# Nanobody edits against a cytochrome c oxidase subunit

The target was a cytochrome c oxidase subunit from Opisthokonta.

Target sequence: MSEETPLRTVGFDARFPNQNQTKHCWQSYVDYHKCINAKGEDFEPCKVFFKTYSALCPVDWVEKWDGQREAGKFAGDLN

Starting nanobody (VHH), numbered sequentially: DVQLVESGGGLVQPGGSLRLSCAASESIISKYEMAWYRQGPGEQRELVAVIFKKGSTLYADSVKGRFTISRDNAKNMVYLLMSNLRPEDTAVYYCNRAVHRPWGQGTQVTVSS

This is the structural model for those sequences.
């Protein structure tokens, strides 16, 4: 049985090669949505956050989070 | 179940141009940020261009000034106009909702000197 603890072998998990990248991914995702909620979807400075999370986040995390936001179940504060 | 079909790829000489097309089976093009990605031989998938819901765009630095993403909501289409093509642009190109997995099989672009 594999355990999915966050502390177990972070260096062996190819999806998360760097702990700072995981936090940076999440923060960039949240910051993007906060920014467009406050400034509008066409506000150019928000796009730096989009570019960052697109580069850093695993696709399956973004799909999950996008689904959660669309369902009103996202845990992060987006306002 | 949404279907996306990429087309317009082919063999082109360096400096040439191609227009890629992405047709959706449902009216999703206006609902989401849409993007083109590419994956070259032995490479990871790379974001190429994004068109946001209100029409603004974002480009990878490697293609800025050479590629133009656009969309036609009435026809449910996304396009990628590629100009001044280089051998390093050789890849399979995918159209999909931004930062999601590709839903289609992609279209091959080969830039051969």
């Amino acid at each position: 049985m594999s355990e999915e603890t966050p502390l177990r072998t972070v260096g062996f998990d190819a999806r998360f090669p760097n702990q700072n990248q995981t936090k940076h991914c999440w923060q960039s995702y949240v910051d993007y949505h906060k920014c467009i909620n406050a400034k509008g979807e066409d506000f150019e400075p928000c796009k730096v956050f989009f570019k960052t999370y697109s580069a850093l986040c695993p696709v399956d995390w973004v799909e999950k989070w996008d689904g959660q936001r669309e369902a009103g179940k996202f845990a992060g504060d987006l306002n | 179940d949404v279907q996306l079909v990429e087309s317009g790829g082919g063999l082109v000489q360096p400096g040439g141009s191609l227009r890629l097309s992405c047709a959706a089976s449902e009216s999703i093009i206006s609902k989401y940020e849409m993007a083109w990605y590419r994956q070259g031989p032995g490479e990871q998938r790379e974001l190429v261009a994004v068109i946001f819901k209100k029409g603004s765009t974002l480009y990878a630095d490697s293609v800025k000034g050479r590629f133009t993403i656009s969309r036609d909501n009435a026809k449910n289409m996304v396009y990628l106009l590629m100009s001044n093509l280089r051998p390093e642009d050789t890849a399979v190109y995918y159209c999909n909702r931004a930062v999601h997995r590709p839903w289609g099989q992609g279209t091959q672009v080969t830039v051969s000197s």

All structures and binding outcomes described here were computed, and none was measured.

(1) The first candidate carried Lys53Pro/Ala98Pro, and predicted binding was improved. Each proline kept the contact of the residue it replaced: position 53, in CDR2, only grazed target Glu41, and position 98, in CDR3, lay against target Phe50. The contacts changed elsewhere. Binder Glu33 no longer sat close to the like charge of target Glu41, and instead packed and hydrogen-bonded with target Tyr32. The binder's own Tyr32 came to rest on target Glu70, while binder Val99 lost contact with target Phe50 and Tyr53. Proline restricts the backbone, so the loops may have been held in a more suitable shape, although neither edit could be credited alone. This candidate became the parent, the design on which further edits were made.

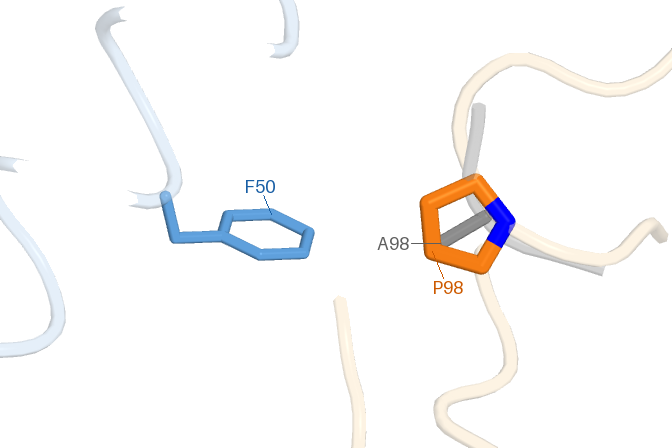
Ala98Pro beside target Phe50, with the old side chain in gray, the new one in orange and target residues in blue. Only one of the repeated predictions is pictured each time, with dashes for its possible hydrogen bonds; the text goes by what most predictions agree on, which may be fewer bonds.

(2) Arg101Glu, in CDR3, had a positive predicted effect. The arginine had formed salt bridges with target Asp60 and Glu63. The glutamate gave these up but kept the packing on target Val59 and the backbone hydrogen bond to target Glu63. The contacts did not explain the gain, since a negative charge would ordinarily be a poor fit beside acidic residues. They did suggest that the salt bridges were dispensable. The edit was carried into the parent.

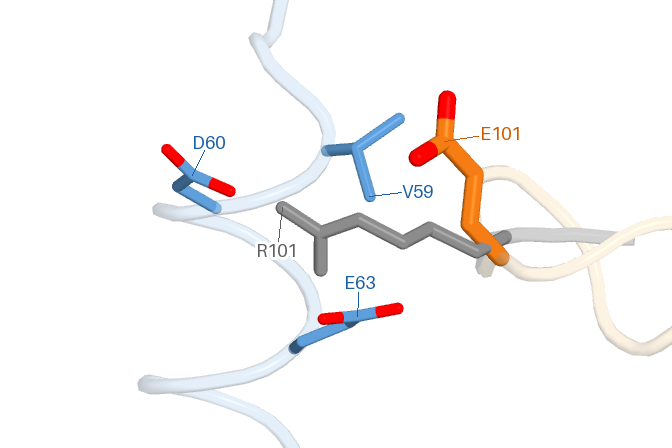
Arg101Glu with target Val59, Asp60 and Glu63.

(3) With Pro53Leu/Arg97Asp, predicted binding was greatly reduced, and the binder could not be placed on the target with confidence. In the parent, Arg97 of CDR3 formed salt bridges with Asp66 and Glu70 on a target helix. Aspartate would offer that acidic patch a shorter side chain of the same charge, a plausible cause of the loss. Leucine also removed the backbone constraint at binder position 53, and the two effects could not be separated. The parent was retained.

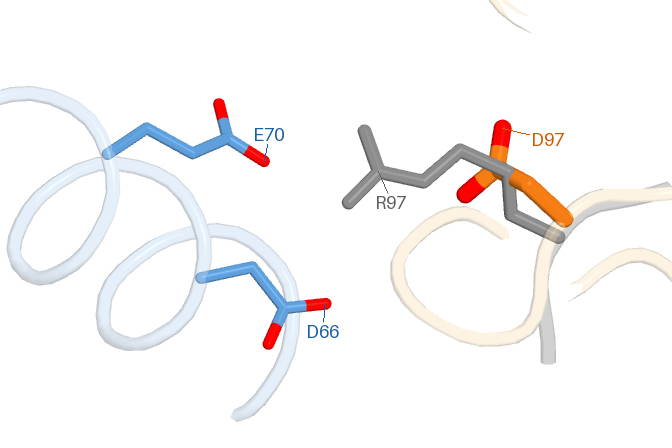
Arg97Asp, superimposed on the parent's pose, with target Asp66 and Glu70.

(4) The predicted effect of Pro53Lys/Lys54Arg, both in CDR2, was strongly negative. Locally, the new contacts looked favorable. Binder Lys53 packed on target Glu41 and made a backbone hydrogen bond to it, while Arg54 kept the old lysine's contacts with Glu41 and added a salt bridge to target Asp42. However, binder Glu33 lost its contacts with target Tyr32 and Phe50 and was again close to target Glu41. This partly reversed the rearrangement in candidate 1, suggesting that the placement of Glu33 mattered more than added attraction to the acidic loop. Neither edit was kept.

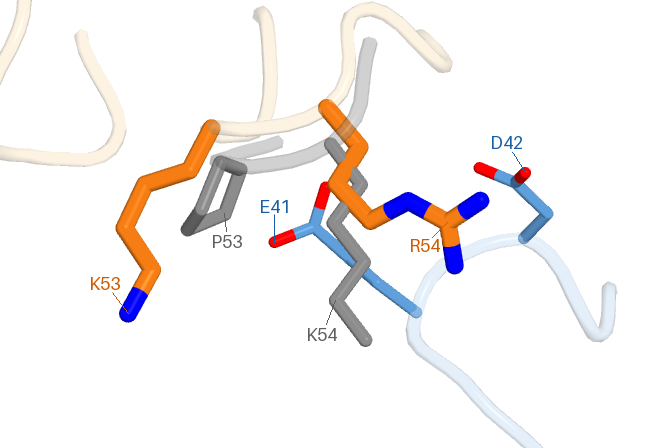
Pro53Lys and Lys54Arg with target Glu41 and Asp42.

(5) Pro53Glu alone sharply reduced predicted binding and left no reliable model of the complex. The proline had made only marginal contact with target Glu41, so little direct packing was at stake. Repulsion from Glu41 may have contributed, but the candidates with neutral leucine or positive lysine here had also fared poorly. A simpler inference was that the proline ring helped to shape CDR2. Pro53 stayed.

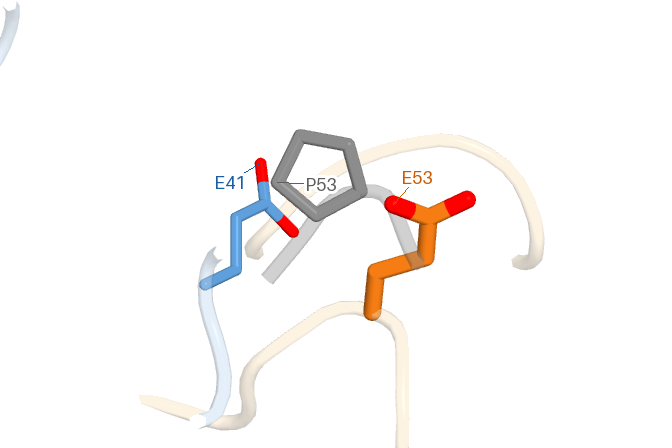
Pro53Glu next to target Glu41.

(6) Phe52Tyr, in CDR2, also had a large negative predicted effect, with no dependable binding position found. The parent's Phe52 nestled among target Tyr32, Glu41, Lys47 and Phe50, where a nonpolar ring suits the aromatic neighbors and the hydrocarbon portions of the charged ones. Tyrosine adds only a hydroxyl group, which may have been costly to accommodate in such close surroundings. The edit was discarded.

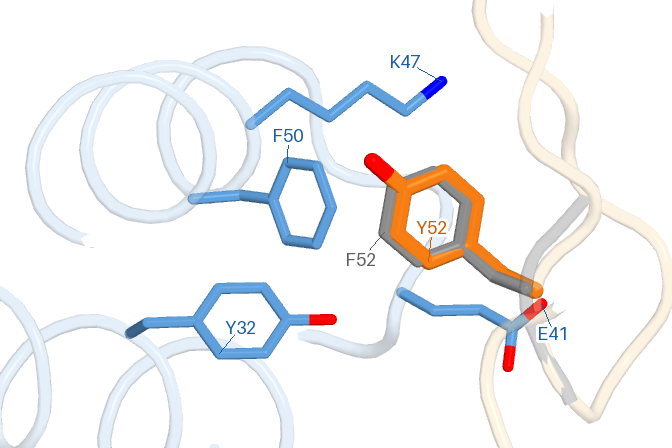
Phe52Tyr among target Tyr32, Glu41, Lys47 and Phe50.

(7) For Tyr32His/Phe52Val, predicted binding fell far below that of the parent, and the complex was too uncertain to assign contacts. Binder Tyr32, in CDR1, had packed on target Glu70, and histidine supplied a smaller, more polar ring. Valine would fill much less of the space that binder Phe52 occupied between target Tyr32, Glu41, Lys47 and Phe50. That lost packing seemed the likelier cause, although it was not isolated. The parent remained in place.

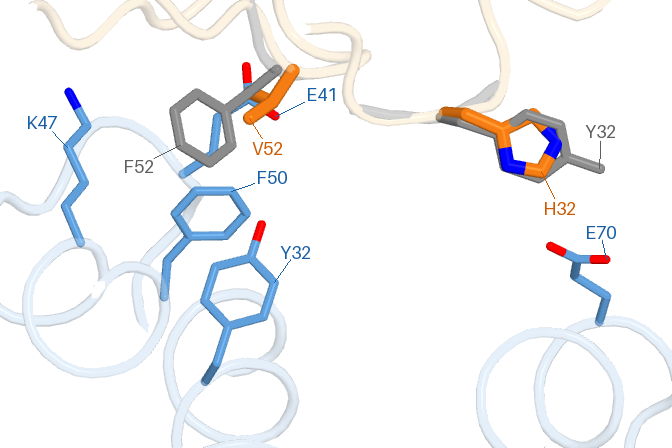
Tyr32His and Phe52Val, overlaid on the parent's pose, with target Tyr32, Glu41, Lys47, Phe50 and Glu70.

(8) Glu33Tyr/Leu58Phe greatly reduced predicted binding, and no credible pose emerged. In the parent, Glu33 of CDR1 hydrogen-bonded to target Tyr32 and packed against both it and Phe50, while Leu58 of CDR2 rested on target Phe50 and Lys51. The edits put bulky rings at two positions bordering the same target phenylalanine. Crowding, or loss of the glutamate's hydrogen bond, could have accounted for the result. Both edits were dropped.

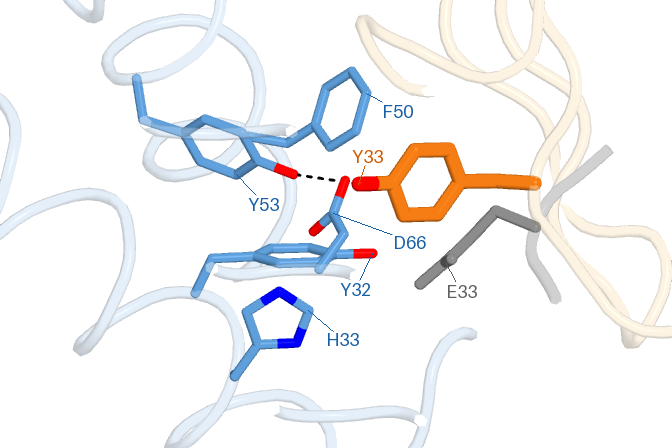
Glu33Tyr with target Tyr32, His33, Phe50, Tyr53 and Asp66.

(9) The single edit Lys54Tyr had a strongly negative predicted effect and left the binder's placement unresolved. Binder Lys54 had packed on target Glu41 and made a backbone hydrogen bond to it. Tyrosine could in principle make the same backbone bond, so the side chain was the more probable cause. A flexible, positive chain presumably suited this acidic target loop better than a rigid, neutral ring. The parent kept its lysine.

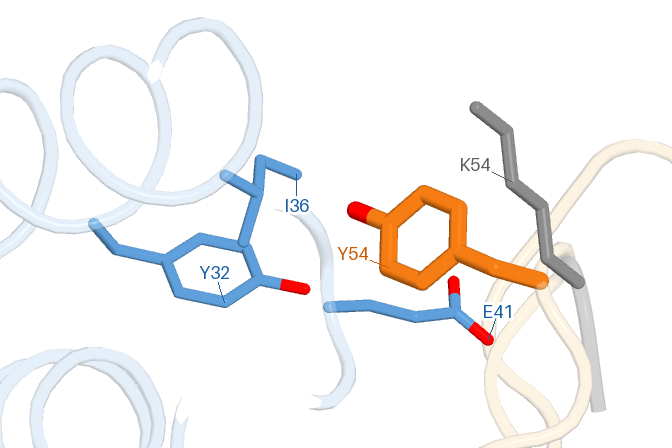
Lys54Tyr, placed on the parent's pose, with target Tyr32, Ile36 and Glu41.

(10) Predicted binding was again much reduced with Glu33Tyr/Phe52Tyr, which gave no trustworthy complex. Binder Glu33 and Phe52 had both contacted target Tyr32 and Phe50, so the edits enlarged two side chains facing one patch. Because Phe52Tyr had caused a large loss by itself, this candidate said little about position 33, except that tyrosine there did not compensate. It was set aside.

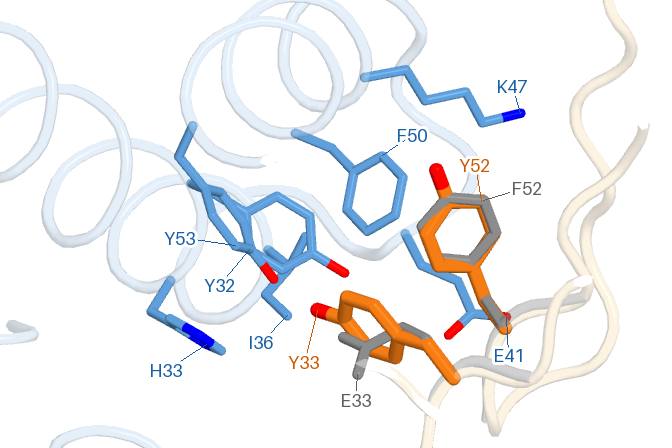
Glu33Tyr and Phe52Tyr, superimposed on the parent's pose, with target Tyr32, His33, Ile36, Glu41, Lys47, Phe50 and Tyr53.

(11) Lys54Arg/Val99Leu produced a large reduction in predicted binding. Binder Arg54 made the same contacts with target Glu41 as the lysine had. In CDR3, Leu99 kept the valine's packing on target Ser54, Val59 and Val62 and also reached target Tyr53. Meanwhile, binder Glu33 stopped packing on target Tyr32. The larger leucine may have shifted the binder on the target, but these modest changes did not clearly explain so large a loss. The pair was not adopted.

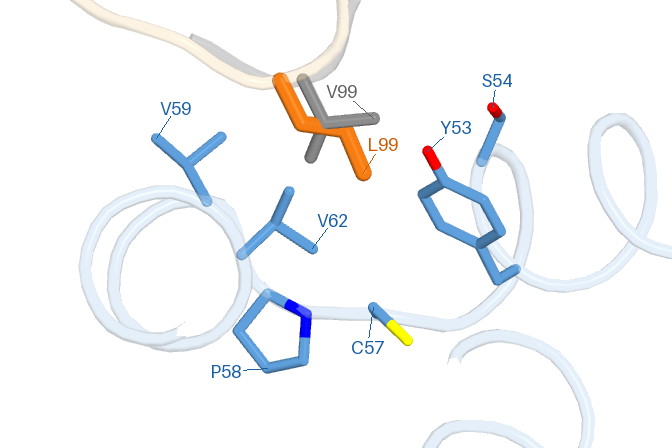
Val99Leu with target Tyr53, Ser54, Cys57, Pro58, Val59 and Val62.

(12) The predicted effect of Pro53Thr/Leu58Val was strongly negative, and the pose could not be established. Binder Leu58 had packed on target Phe50 and Lys51, which the shorter valine might not reach as well. Threonine removed the proline that grazed target Glu41, and every earlier candidate to replace that proline had also lost ground. The cost of Leu58Val itself was therefore unknown. The parent was retained.

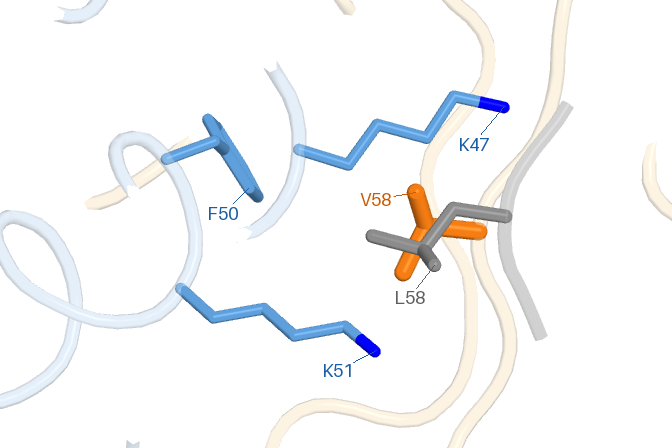
Leu58Val with target Lys47, Phe50 and Lys51.

(13) Ser56His/Glu101Trp lowered predicted binding steeply, leaving no well-defined complex. Binder Ser56, in CDR2, had fitted closely against target Glu41 and Asp42, with a backbone hydrogen bond to Glu41 and further hydrogen bonds to Asp42 and Lys47. A histidine ring would be unlikely to reproduce the geometry of that small hydroxyl side chain. Tryptophan added considerable bulk where binder Glu101 met target Val59 and Glu63. Either edit could have been responsible, and neither was kept.

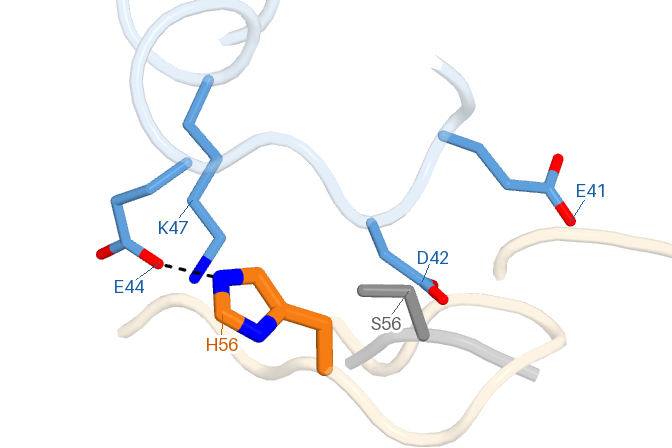
Ser56His with target Glu41, Asp42, Glu44 and Lys47.

(14) With Ser56Glu/Pro98Ala, predicted binding was greatly reduced and the binder's position was uncertain. Glutamate replaced the serine's hydrogen-bonding hydroxyl with a longer, negative side chain beside target Glu41 and Asp42, where repulsion was plausible. Alanine had packed on target Phe50 in the starting design, as Pro98 did in the parent, but it would leave CDR3 more flexible. The contributions were not separable, and the candidate was discarded.

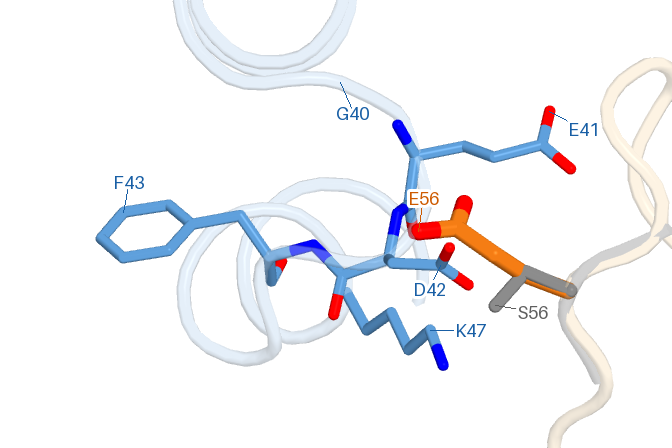
Ser56Glu, overlaid on the parent's pose, with target Gly40, Glu41, Asp42, Phe43 and Lys47.

(15) Arg97Asp/Pro98Glu had a large negative predicted effect, again without a reliable pose. As in candidate 3, aspartate removed the basic group that paired with target Asp66 and Glu70. Glutamate put a charge where binder Pro98 had offered a nonpolar ring to target Phe50. Both changes appeared poorly matched to their target partners, though their shares of the loss were unknown. The parent stood.

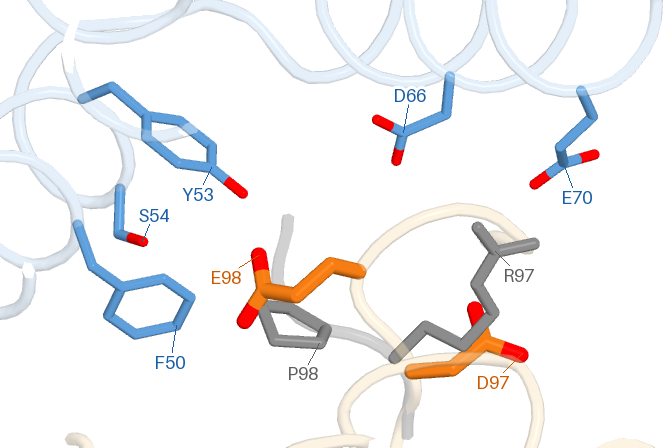
Arg97Asp and Pro98Glu, placed on the parent's pose, with target Phe50, Tyr53, Ser54, Asp66 and Glu70.

(16) For Tyr32Lys/Glu101Tyr, predicted binding was much reduced, and no convincing complex was obtained. Lysine at binder position 32 might have paired with target Glu70, on which the tyrosine had packed, but no net benefit appeared. Binder position 101, beside target Val59 and Glu63, received an aromatic ring, as in candidate 13. A ring may be unsuitable there, but a second edit was present both times and the cause remained open. Neither edit was carried forward.

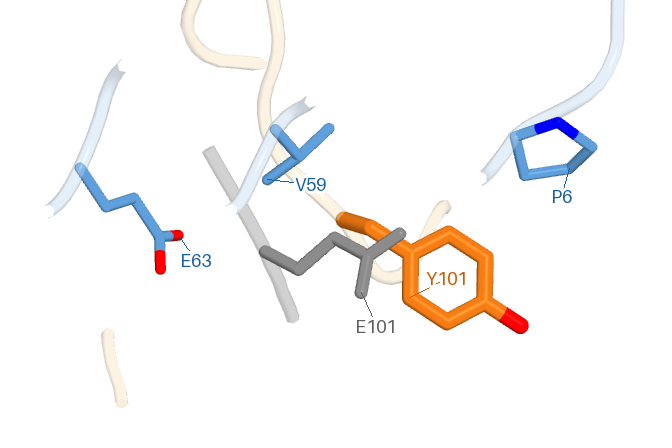
Glu101Tyr with target Pro6, Val59 and Glu63.

(17) Tyr32Val/Lys54Arg improved predicted binding. Binder Val32 only brushed target Glu70, on which the tyrosine had packed, and Arg54 preserved the packing and backbone hydrogen bond with target Glu41. Binder Glu33 lost contact with target Phe50, and binder Arg97 came close to the like charge of target Arg69. These contacts offered no clear reason for the gain, and neither edit was tested alone. Arginine was evidently acceptable at position 54 in this setting, which cast suspicion on Pro53Lys and Val99Leu in candidates 4 and 11. This candidate became the parent.

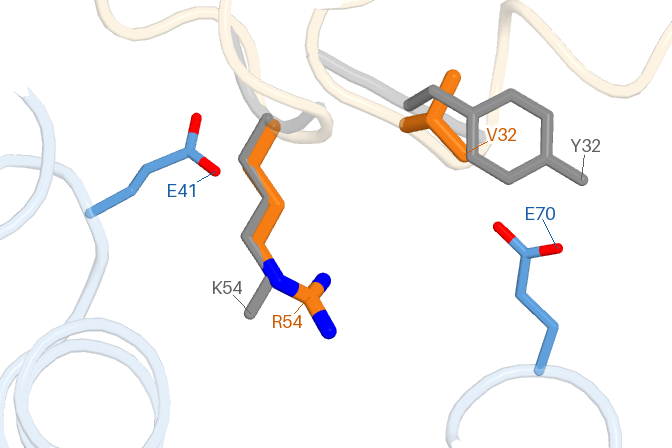
Tyr32Val and Lys54Arg with target Glu41 and Glu70.

(18) The predicted effect of Val32Gln/Phe52Tyr was strongly negative. Binder Gln32 gained a hydrogen bond to target Glu70, binder His100 gained packing on target Asp66, and Tyr52 touched the same target residues as the phenylalanine had: Tyr32, Glu41, Lys47 and Phe50. The contacts alone did not account for the loss. It did agree with the result for Phe52Tyr alone, consistent with a cost for the hydroxyl even when the ring stayed in its site. The edits were not kept.

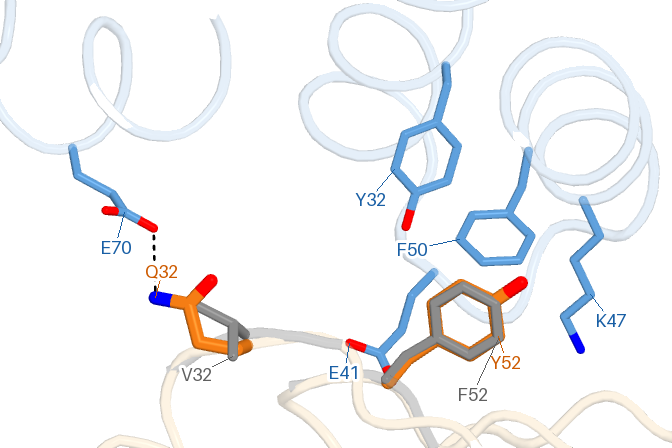
Val32Gln and Phe52Tyr with target Tyr32, Glu41, Lys47, Phe50 and Glu70.

Candidate 17 was the best design overall, carrying Tyr32Val/Lys53Pro/Lys54Arg/Ala98Pro/Arg101Glu relative to the start. Its predicted binding was greatly improved over the starting nanobody, and its interface was modelled with moderate confidence.

Final sequence: DVQLVESGGGLVQPGGSLRLSCAASESIISKVEMAWYRQGPGEQRELVAVIFPRGSTLYADSVKGRFTISRDNAKNMVYLLMSNLRPEDTAVYYCNRPVHEPWGQGTQVTVSS

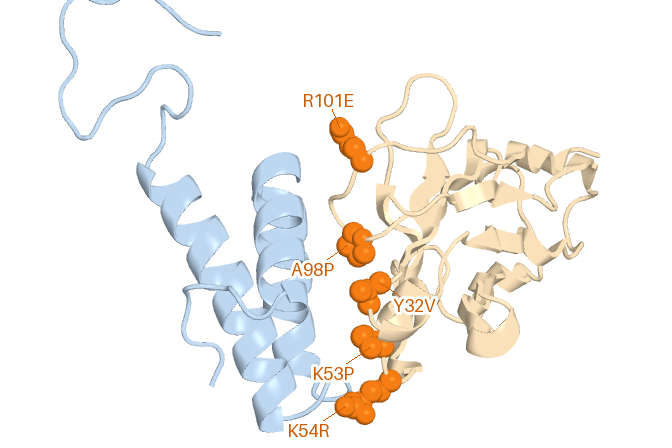
The whole final complex, with the target in pale blue, the binder in pale orange and side chains that differ from the start as orange spheres.

The predictions favored a close nonpolar fit around target Phe50, provided by binder Val50, Phe52, Leu58 and Pro98, with binder Glu33 hydrogen-bonded to nearby target Tyr32. At the target's acidic Glu41 and Asp42 loop, they favored a CDR2 with proline at 53, a flexible basic residue at 54 and a small hydrogen-bonding serine at 56, supported by backbone bonds from positions 54 to 57. In CDR3, the preferred design paired Arg97 with target Asp66 and Glu70, set a compact Val99 against target Ser54, Val59 and Val62, and hydrogen-bonded His100 to target Asp66. Glutamate was preferred to arginine at binder position 101, and the best design had a small valine at 32, though the contacts explained neither choice.

Single edits gave the clearest predicted cases to avoid: tyrosine at binder position 52 or 54, and glutamate in place of Pro53. Paired edits argued more tentatively against other replacements of Pro53, acidic residues at 56, 97 or 98, aromatic rings at 33, 56, 58 or 101, and leucine at 99. Added salt bridges, hydrogen bonds or packing were not in themselves a sign of better predicted binding to this target.